# Designing a nanobody against a Bacteroidales toxin

The site on this Bacteroidales toxin poses a mixed chemical problem. Acidic side chains and exposed loop backbone call for well-aimed polar partners, while the proline and tyrosine rings among them offer nonpolar surface to cover. All structures and outcomes here are computed predictions, untested by experiment.

Target sequence: MYICTDFETNTVATKEQVEDFLKRLKEKIKVFDIIFRDDRGKNLQTLATLEIAPIYRKKVVLDIEPEDYSEGPIVDTLNNMGEMWVFGKDVKGYEVYIKITLGHPDNSTICISFHIAEHPMNYPFKYRTL

Starting nanobody: QVQLVESGGGLVQAGGSLRLSCAASGRTSSIYYIGWFRQAPGKEREFVAAIRWNGRNTYYADSVKGRFTISRDNAKNTVYLQMNSLKPEDTAVYYCAARLVGYTGGGIEGYTYWGQGTQVTVSS

Backbone model:
């Protein structure tokens, strides 16, 4: 029911908005760090499959570029998590789905999802130079 | 440039199996996904399955999960679609397509190179 109204969140950000988000994200991580939702089964299974230490995920997030943007902002009206942004990165050869919110201004940034992608991802700003 | 050639289509009884092949040539290092799509008469072309060129991620439409398996033979630059438990509803022209590294856009529109298609007919 309420999910149907959220289907109208067809916001494709401009590249400038993604660049601004990433700047704010990286600066906030420096001050407040980032938390990963390890209570999500797919997130923990991904650590096992990729054979990476939990801390390595922070390095992956800090390496996100505007070309990695896939979707967002997505407004989380159900969990009051603010705006969620989705990126895709290759990690150990796997396409990995990453969903992040800045969270409350005084609290840590939250990586809501960090798992092997379950669907092909779209990258609106990935550009072929050749 | 990338060239794609499908093969393996044909006529099969319901419940039967077929294996489609998609041979890629040219600048294959530029490939990000190989996908299979199908189009039945009077219908829009629809996604069936996709595989990362490196073989690591596979993706399936809900209508084919558990029946179809996509795989890649690295030595031959060939992607396969193993189709089991075929139904008359699977009757269509099947196309393979390539989505390249660094593309723009999304969905089916992001697939730049297409094969000619191979007919699959499932009789009851």
């Amino acid at each position: 029911m309420y999910i149907c109204t959220d289907f109208e969140t067809n916001t494709v950000a401009t590249k400038e908005q993604v660049e601004d988000f990433l700047k704010r994200l990286k600066e906030k991580i420096k001050v407040f760090d980032i938390i990963f939702r390890d209570d999500r089964g797919k997130n923990l299974q991904t650590l096992a499959t990729l054979e990476i230490a939990p801390i390595y995920r922070k390095k992956v997030v800090l390496d996100i570029e505007p070309e990695d943007y896939s979707e967002g902002p997505i407004v989380d009206t159900l969990n009051n998590m603010g705006e969620m942004w989705v990126f895709g990165k290759d990690v150990k050869g796997y396409e990995v789905y990453i969903k992040i919110t800045l969270g409350h201004p005084d609290n840590s940034t939250i990586c809501i999802s960090f798992h092997i992608a379950e669907h092909p991802m779209n990258y609106p700003f990935k550009y072929r130079t050749l | 440039q990338v060239q794609l050639v499908e093969s393996g289509g044909g006529l099969v009884q319901a419940g039967g199996s077929l294996r489609l092949s998609c041979a890629a040539s040219g600048r294959t290092s530029s490939i990000y996904y190989i996908g299979w799509f199908r189009q039945a008469p009077g219908k829009e072309r629809e996604f069936v399955a996709a595989i990362r060129w490196n073989g690591r991620n596979t993706y399936y439409a809900d209508s084919v999960k558990g029946r179809f398996t996509i795989s890649r033979d690295n030595a031959k630059n060939t992607v396969y679609l193993q189709m089991n438990s075929l139904k008359p509803e699977d009757t269509a022209v099947y196309y393979c397509a390539a989505r390249l590294v660094g593309y723009t856009g999304g969905g089916i529109e992001g697939y730049t190179y297409w094969g000619q298609g191979t007919q699959v007919t499932v009789s009851s």

Numbering is sequential along each chain and follows no antibody scheme. At the start, binder Tyr32 and Tyr33 in CDR1 and Tyr59 in CDR2 hydrogen-bond to target Glu95. Binder Arg52 forms a salt bridge with target Asp90, and CDR3 meets target Asn122, Tyr127 and Arg128. Each variant is made from and compared with the baseline, the best design so far.

Variant 1. S30R leaves predicted binding about the same. In CDR1, Ser30 hydrogen-bonds to target Arg128, whereas the longer arginine bonds to the backbone of target Thr129 and Leu130 and rests against Leu130. This appears to be an even trade near the end of the target chain, and Ser30 stays.

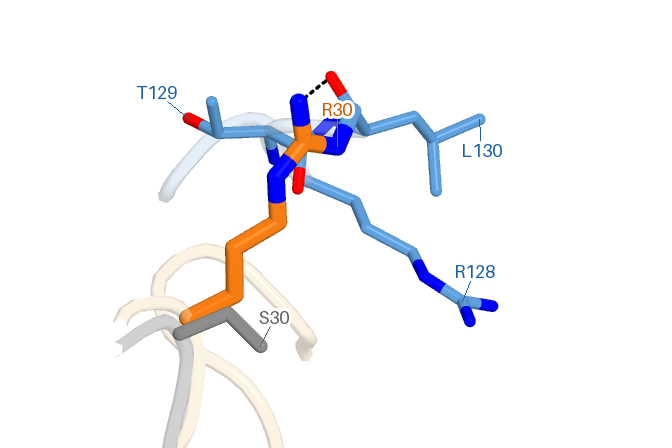
S30R is shown with the old side chain in gray, the new one in orange, and target Arg128, Thr129 and Leu130 in blue. The close-ups each come from a single predicted structure, whose polar contacts are dashed; the text follows the consensus of the predictions, so the two can differ.

Variant 2. Y32F is strongly disfavored by the calculation. Phenylalanine keeps the ring of this CDR1 residue but lacks the hydroxyl that bonds to target Glu95. The variant cannot be placed reliably on the target, which suggests that the hydroxyl helps anchor the binder.

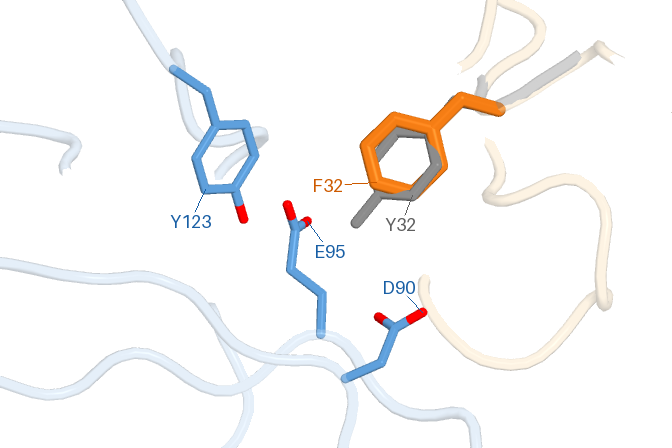
Y32F is laid onto the earlier design's pose, beside target Asp90, Glu95 and Tyr123.

Variant 3. T104Y is expected to reduce affinity. Thr104 in CDR3 lies against target Tyr127, and with tyrosine in its place no dependable binding arrangement emerges. The larger ring may fit poorly, though there are no new contacts to confirm this.

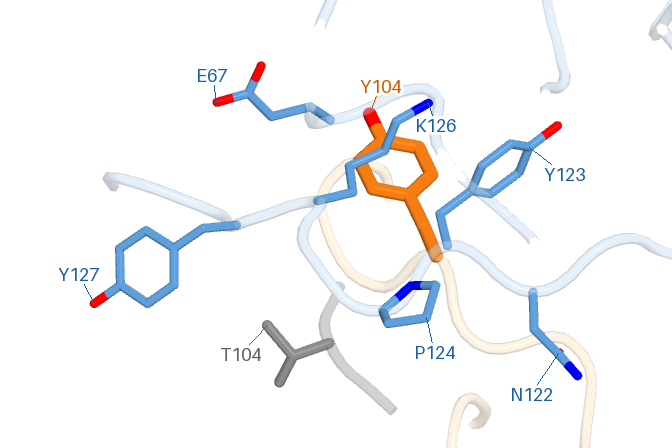
T104Y is overlaid on the earlier pose, with target residues including Pro124, Lys126 and Tyr127.

Variant 4. Y32R gives a poorer predicted binder. Arginine could in principle replace the tyrosine's hydrogen bond to target Glu95 with a salt bridge, yet the binder's position becomes uncertain. A complementary charge on a flexible chain seems an inadequate substitute for a hydroxyl held on a rigid ring.

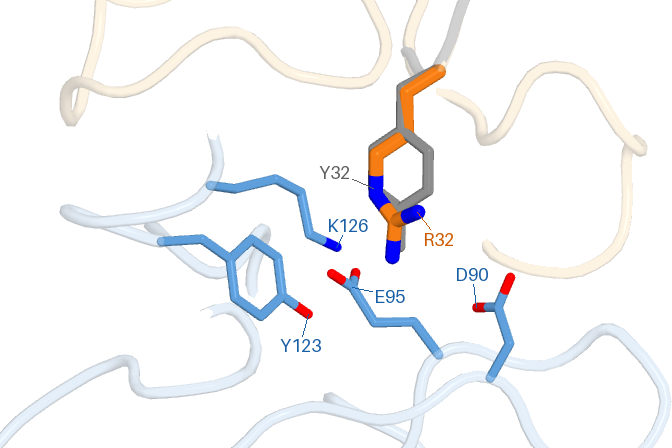
Y32R is laid onto the earlier pose, near target Asp90, Glu95, Tyr123 and Lys126.

Variant 5. S29F is expected to enhance affinity and joins the baseline. Neither residue at this CDR1 position keeps a lasting contact with the target, but hydrogen bonds shift elsewhere. Binder Tyr32 gains one to the backbone of target Met121 as binder Tyr33 loses its own. The backbone of target Gly93 exchanges binder Asn54 for Arg52 and the backbone of Arg56, and binder Tyr59 loses its bond to target Glu95. The phenylalanine probably acts indirectly, perhaps by altering how CDR1 sits.

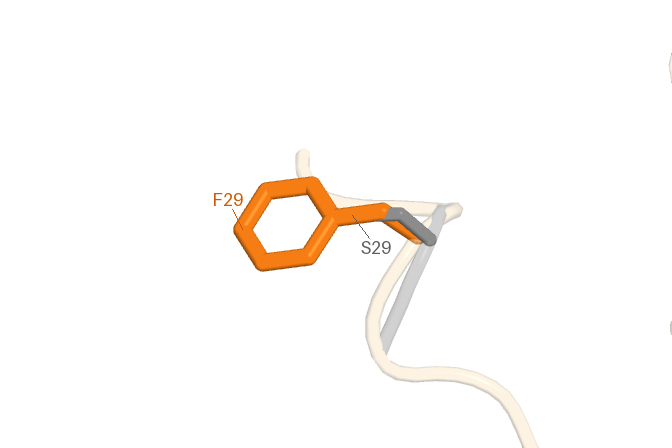
S29F is shown with the old binder laid onto the new pose and no target residue close enough to draw.

Variant 6. Y32R, now in the presence of Phe29, is expected to reduce affinity sharply. In this baseline Tyr32 both touches and hydrogen-bonds to target Glu95, and also bonds to the backbone of target Met121. Arginine again yields no trustworthy placement, consistent with a need for tyrosine's particular geometry.

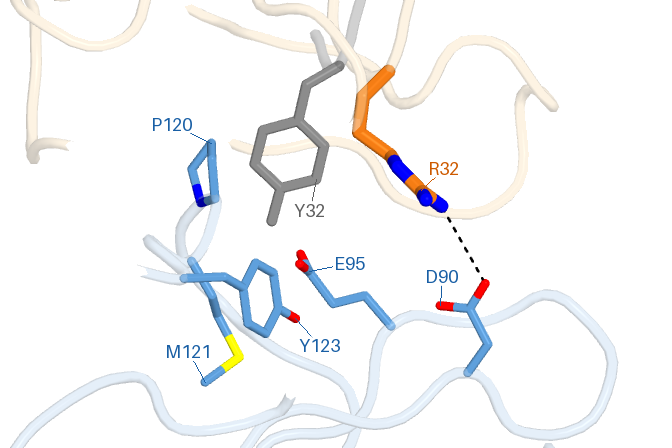
Y32R is shown among target Asp90, Glu95, Pro120, Met121 and Tyr123.

Variant 7. Y59H is favored by the calculation and is carried forward. Tyr59 in CDR2 lies along target Ala117 through Pro120 and bonds to the Ala117 backbone. Histidine touches only target Glu118 and His119, and bonds to the Glu118 backbone. The smaller ring covers less of the loop, so its advantage may lie in a better-placed polar group.

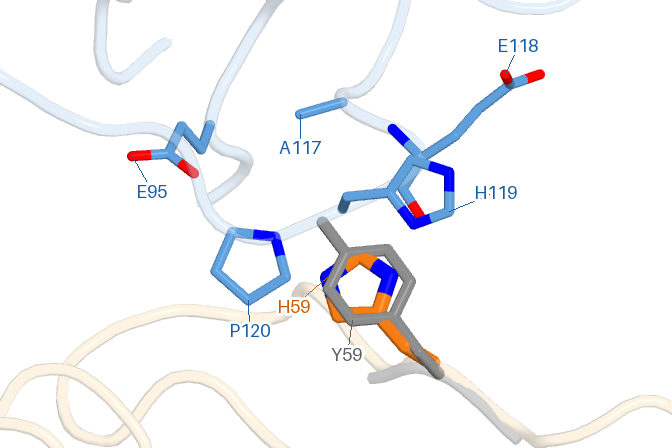
Y59H is shown with target Glu95 and Ala117 through Pro120.

Variant 8. Y103G makes a better predicted binder and becomes the baseline. Tyr103 in CDR3 only grazes target Asn122 and Arg128, and glycine retains just the faint contact with Asn122. Meanwhile, binder Tyr32 gains contact with target Tyr123. Removing a bulky, little-used side chain may let the neighboring surfaces settle together.

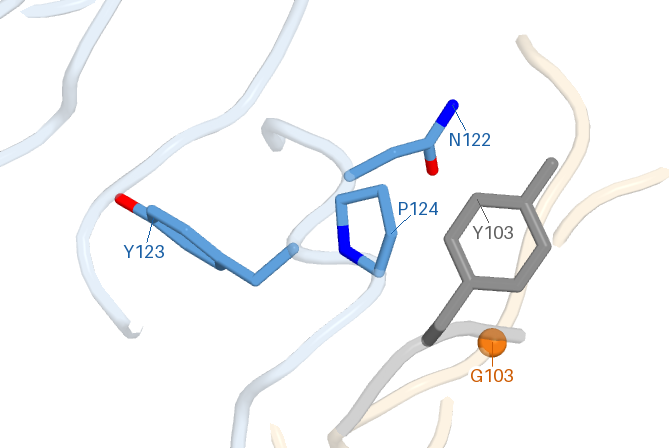
Y103G is shown beside target Asn122, Tyr123 and Pro124.

Variant 9. G55T is expected to reduce affinity greatly. Gly55 in CDR2 merely brushes target Gly93, but the threonine variant finds no convincing position on the target. Glycine allows backbone angles that a branched residue resists, so the change may distort the turn between binder Arg52 and Asn57.

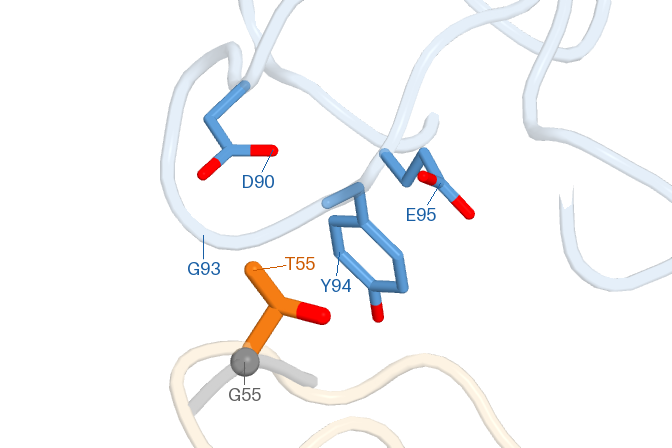
G55T is shown near target Asp90, Gly93, Tyr94 and Glu95.

Variant 10. Y32I produces a far poorer predicted binder. Tyr32 now nestles among target Glu95, Pro120, Met121 and Tyr123, bonding to Glu95 and the Met121 backbone. Isoleucine, shorter and nonpolar, keeps only a glancing contact with Met121, and binder Arg56 loses its backbone bond to target Gly93. Gains elsewhere, including a bond from binder Tyr33 to target Glu95, apparently cannot compensate.

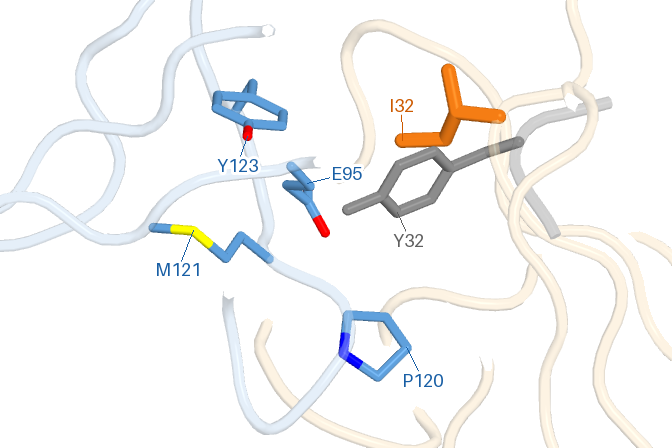
Y32I is shown among target Glu95, Pro120, Met121 and Tyr123.

Variant 11. R99T is heavily disfavored by the calculation. Arg99 in CDR3 lies against target Pro120 and hydrogen-bonds to target Asn122. Threonine maintains neither contact, probably because it is too short, although binder His59 picks up contact with Pro120. Arginine seems suited here because it combines a long hydrocarbon stem with a polar tip.

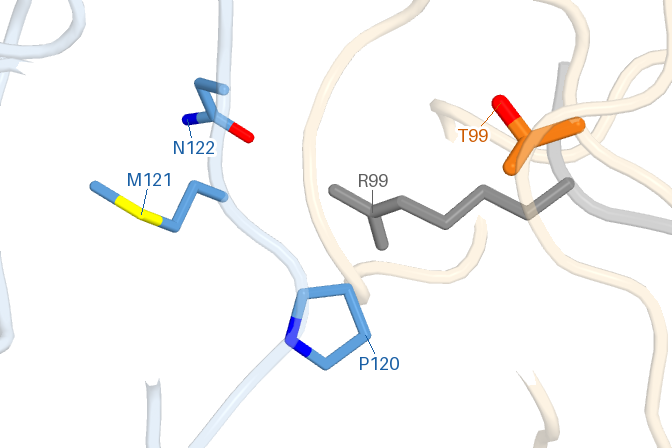
R99T is shown beside target Pro120, Met121 and Asn122.

Variant 12. L100G brings a large drop in predicted affinity. Neither residue at this CDR3 position touches the target consistently. However, binder Tyr32 and Arg99 both lose contact with target Pro120, while new interactions appear, such as a backbone bond between binder Val101 and target Tyr123. Leucine may support a loop shape that flexible glycine cannot hold.

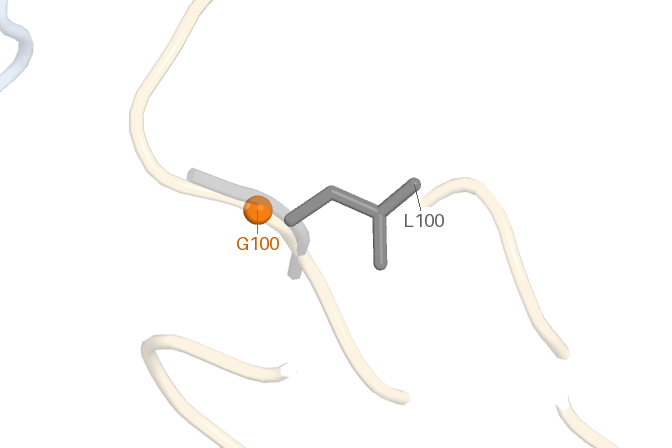
L100G is shown with no target residue near enough to draw.

Variant 13. H59F makes a much poorer predicted binder. Phenylalanine spreads over target Ala117 through Pro120, as tyrosine does, but cannot form histidine's bond to the Glu118 backbone. Binder Tyr32 also loses its contact with target Pro120 and its bond to Met121, and binder Arg52 leaves target Glu95. Taken together, the three rings tried here suggest that hydrogen bonding matters more than coverage.

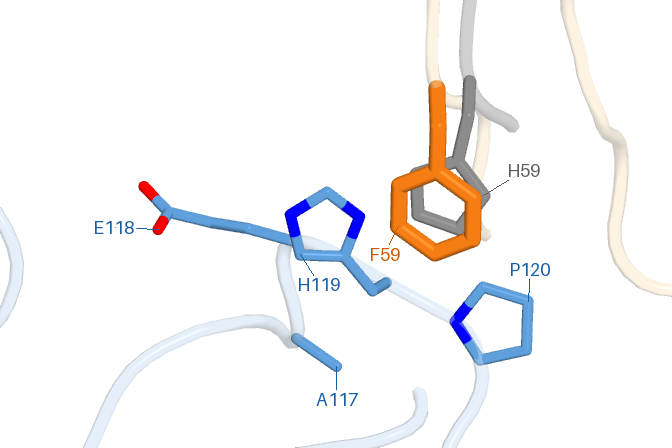
H59F is shown with target Ala117, Glu118, His119 and Pro120.

Variant 14. G107A is strongly disfavored by the calculation. This CDR3 position has no persistent target contact before or after, so direct interactions do not explain the result. Binder Tyr32 loses its contact with target Pro120 and its bond to the Met121 backbone, hinting that the added methyl group shifts the loops.

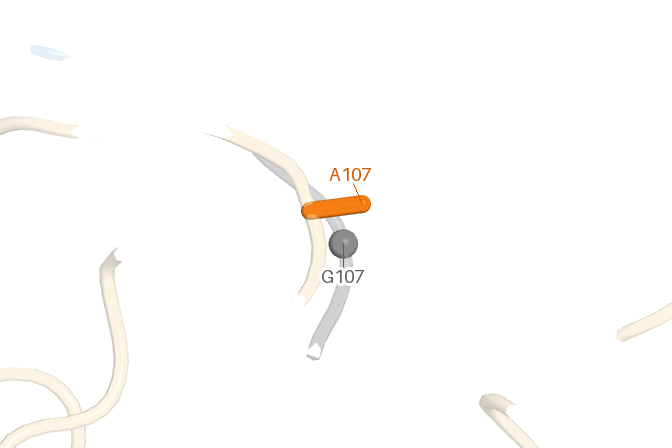
G107A is shown with no target residue within drawing range.

Variant 15. R52H is expected to reduce affinity substantially. Arg52 in CDR2 forms the salt bridge with target Asp90, bonds to the backbone of target Gly93 and leans on target Glu95. Histidine keeps only the last of these, presumably because it is shorter and mostly neutral. Binder Asn54 gains a bond to the Gly93 backbone, but binder Arg56 loses its own.

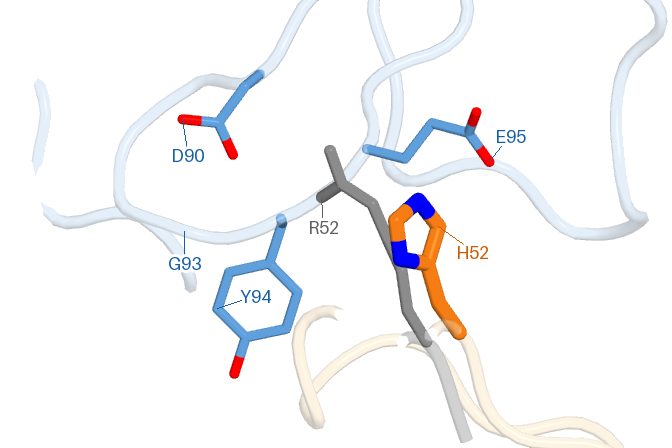
R52H is shown near target Asp90, Gly93, Tyr94 and Glu95.

The best design overall is S29F+Y59H+Y103G. It is a far better predicted binder than the starting nanobody, with moderate confidence in its modelled interface.

Final sequence: QVQLVESGGGLVQAGGSLRLSCAASGRTFSIYYIGWFRQAPGKEREFVAAIRWNGRNTHYADSVKGRFTISRDNAKNTVYLQMNSLKPEDTAVYYCAARLVGGTGGGIEGYTYWGQGTQVTVSS

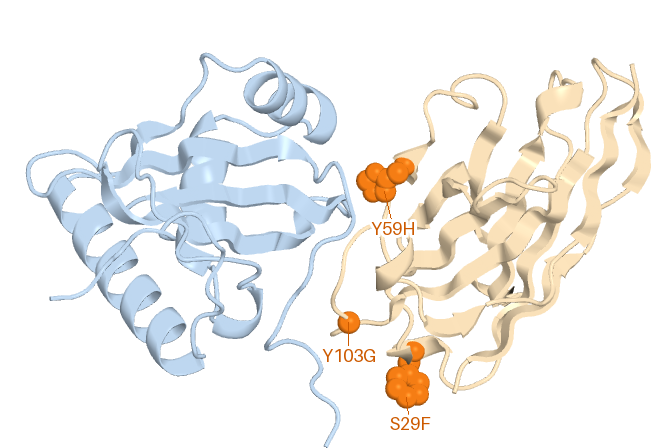
The final complex is shown with the target in pale blue, the binder in pale orange, and side chains that differ from the start as orange spheres.

The predictions favor a binder that grips both the region around target Glu95 and the loop around target Pro120. Binder Tyr32 spans the two and appears to need both its ring and its hydroxyl. Long arginines are preferred at binder positions 52 and 99, the first to pair with target Asp90 and the second to reach target Pro120 and Asn122. At binder position 59, the favored side chain is a small polar ring that bonds to the backbone of target Glu118. Binder Tyr33, Arg56, Asn57 and Val101 complete the interface, though no variant tests them.

Away from the main contacts, the calculation favors Phe29 and Gly103 in the binder, along with keeping Gly55, Leu100 and Gly107, probably for their effects on loop shape. It argues against tyrosine at binder position 104, against trading hydrogen-bonding side chains for purely nonpolar ones, and against assuming that a residue is free to change because it makes little contact with the target.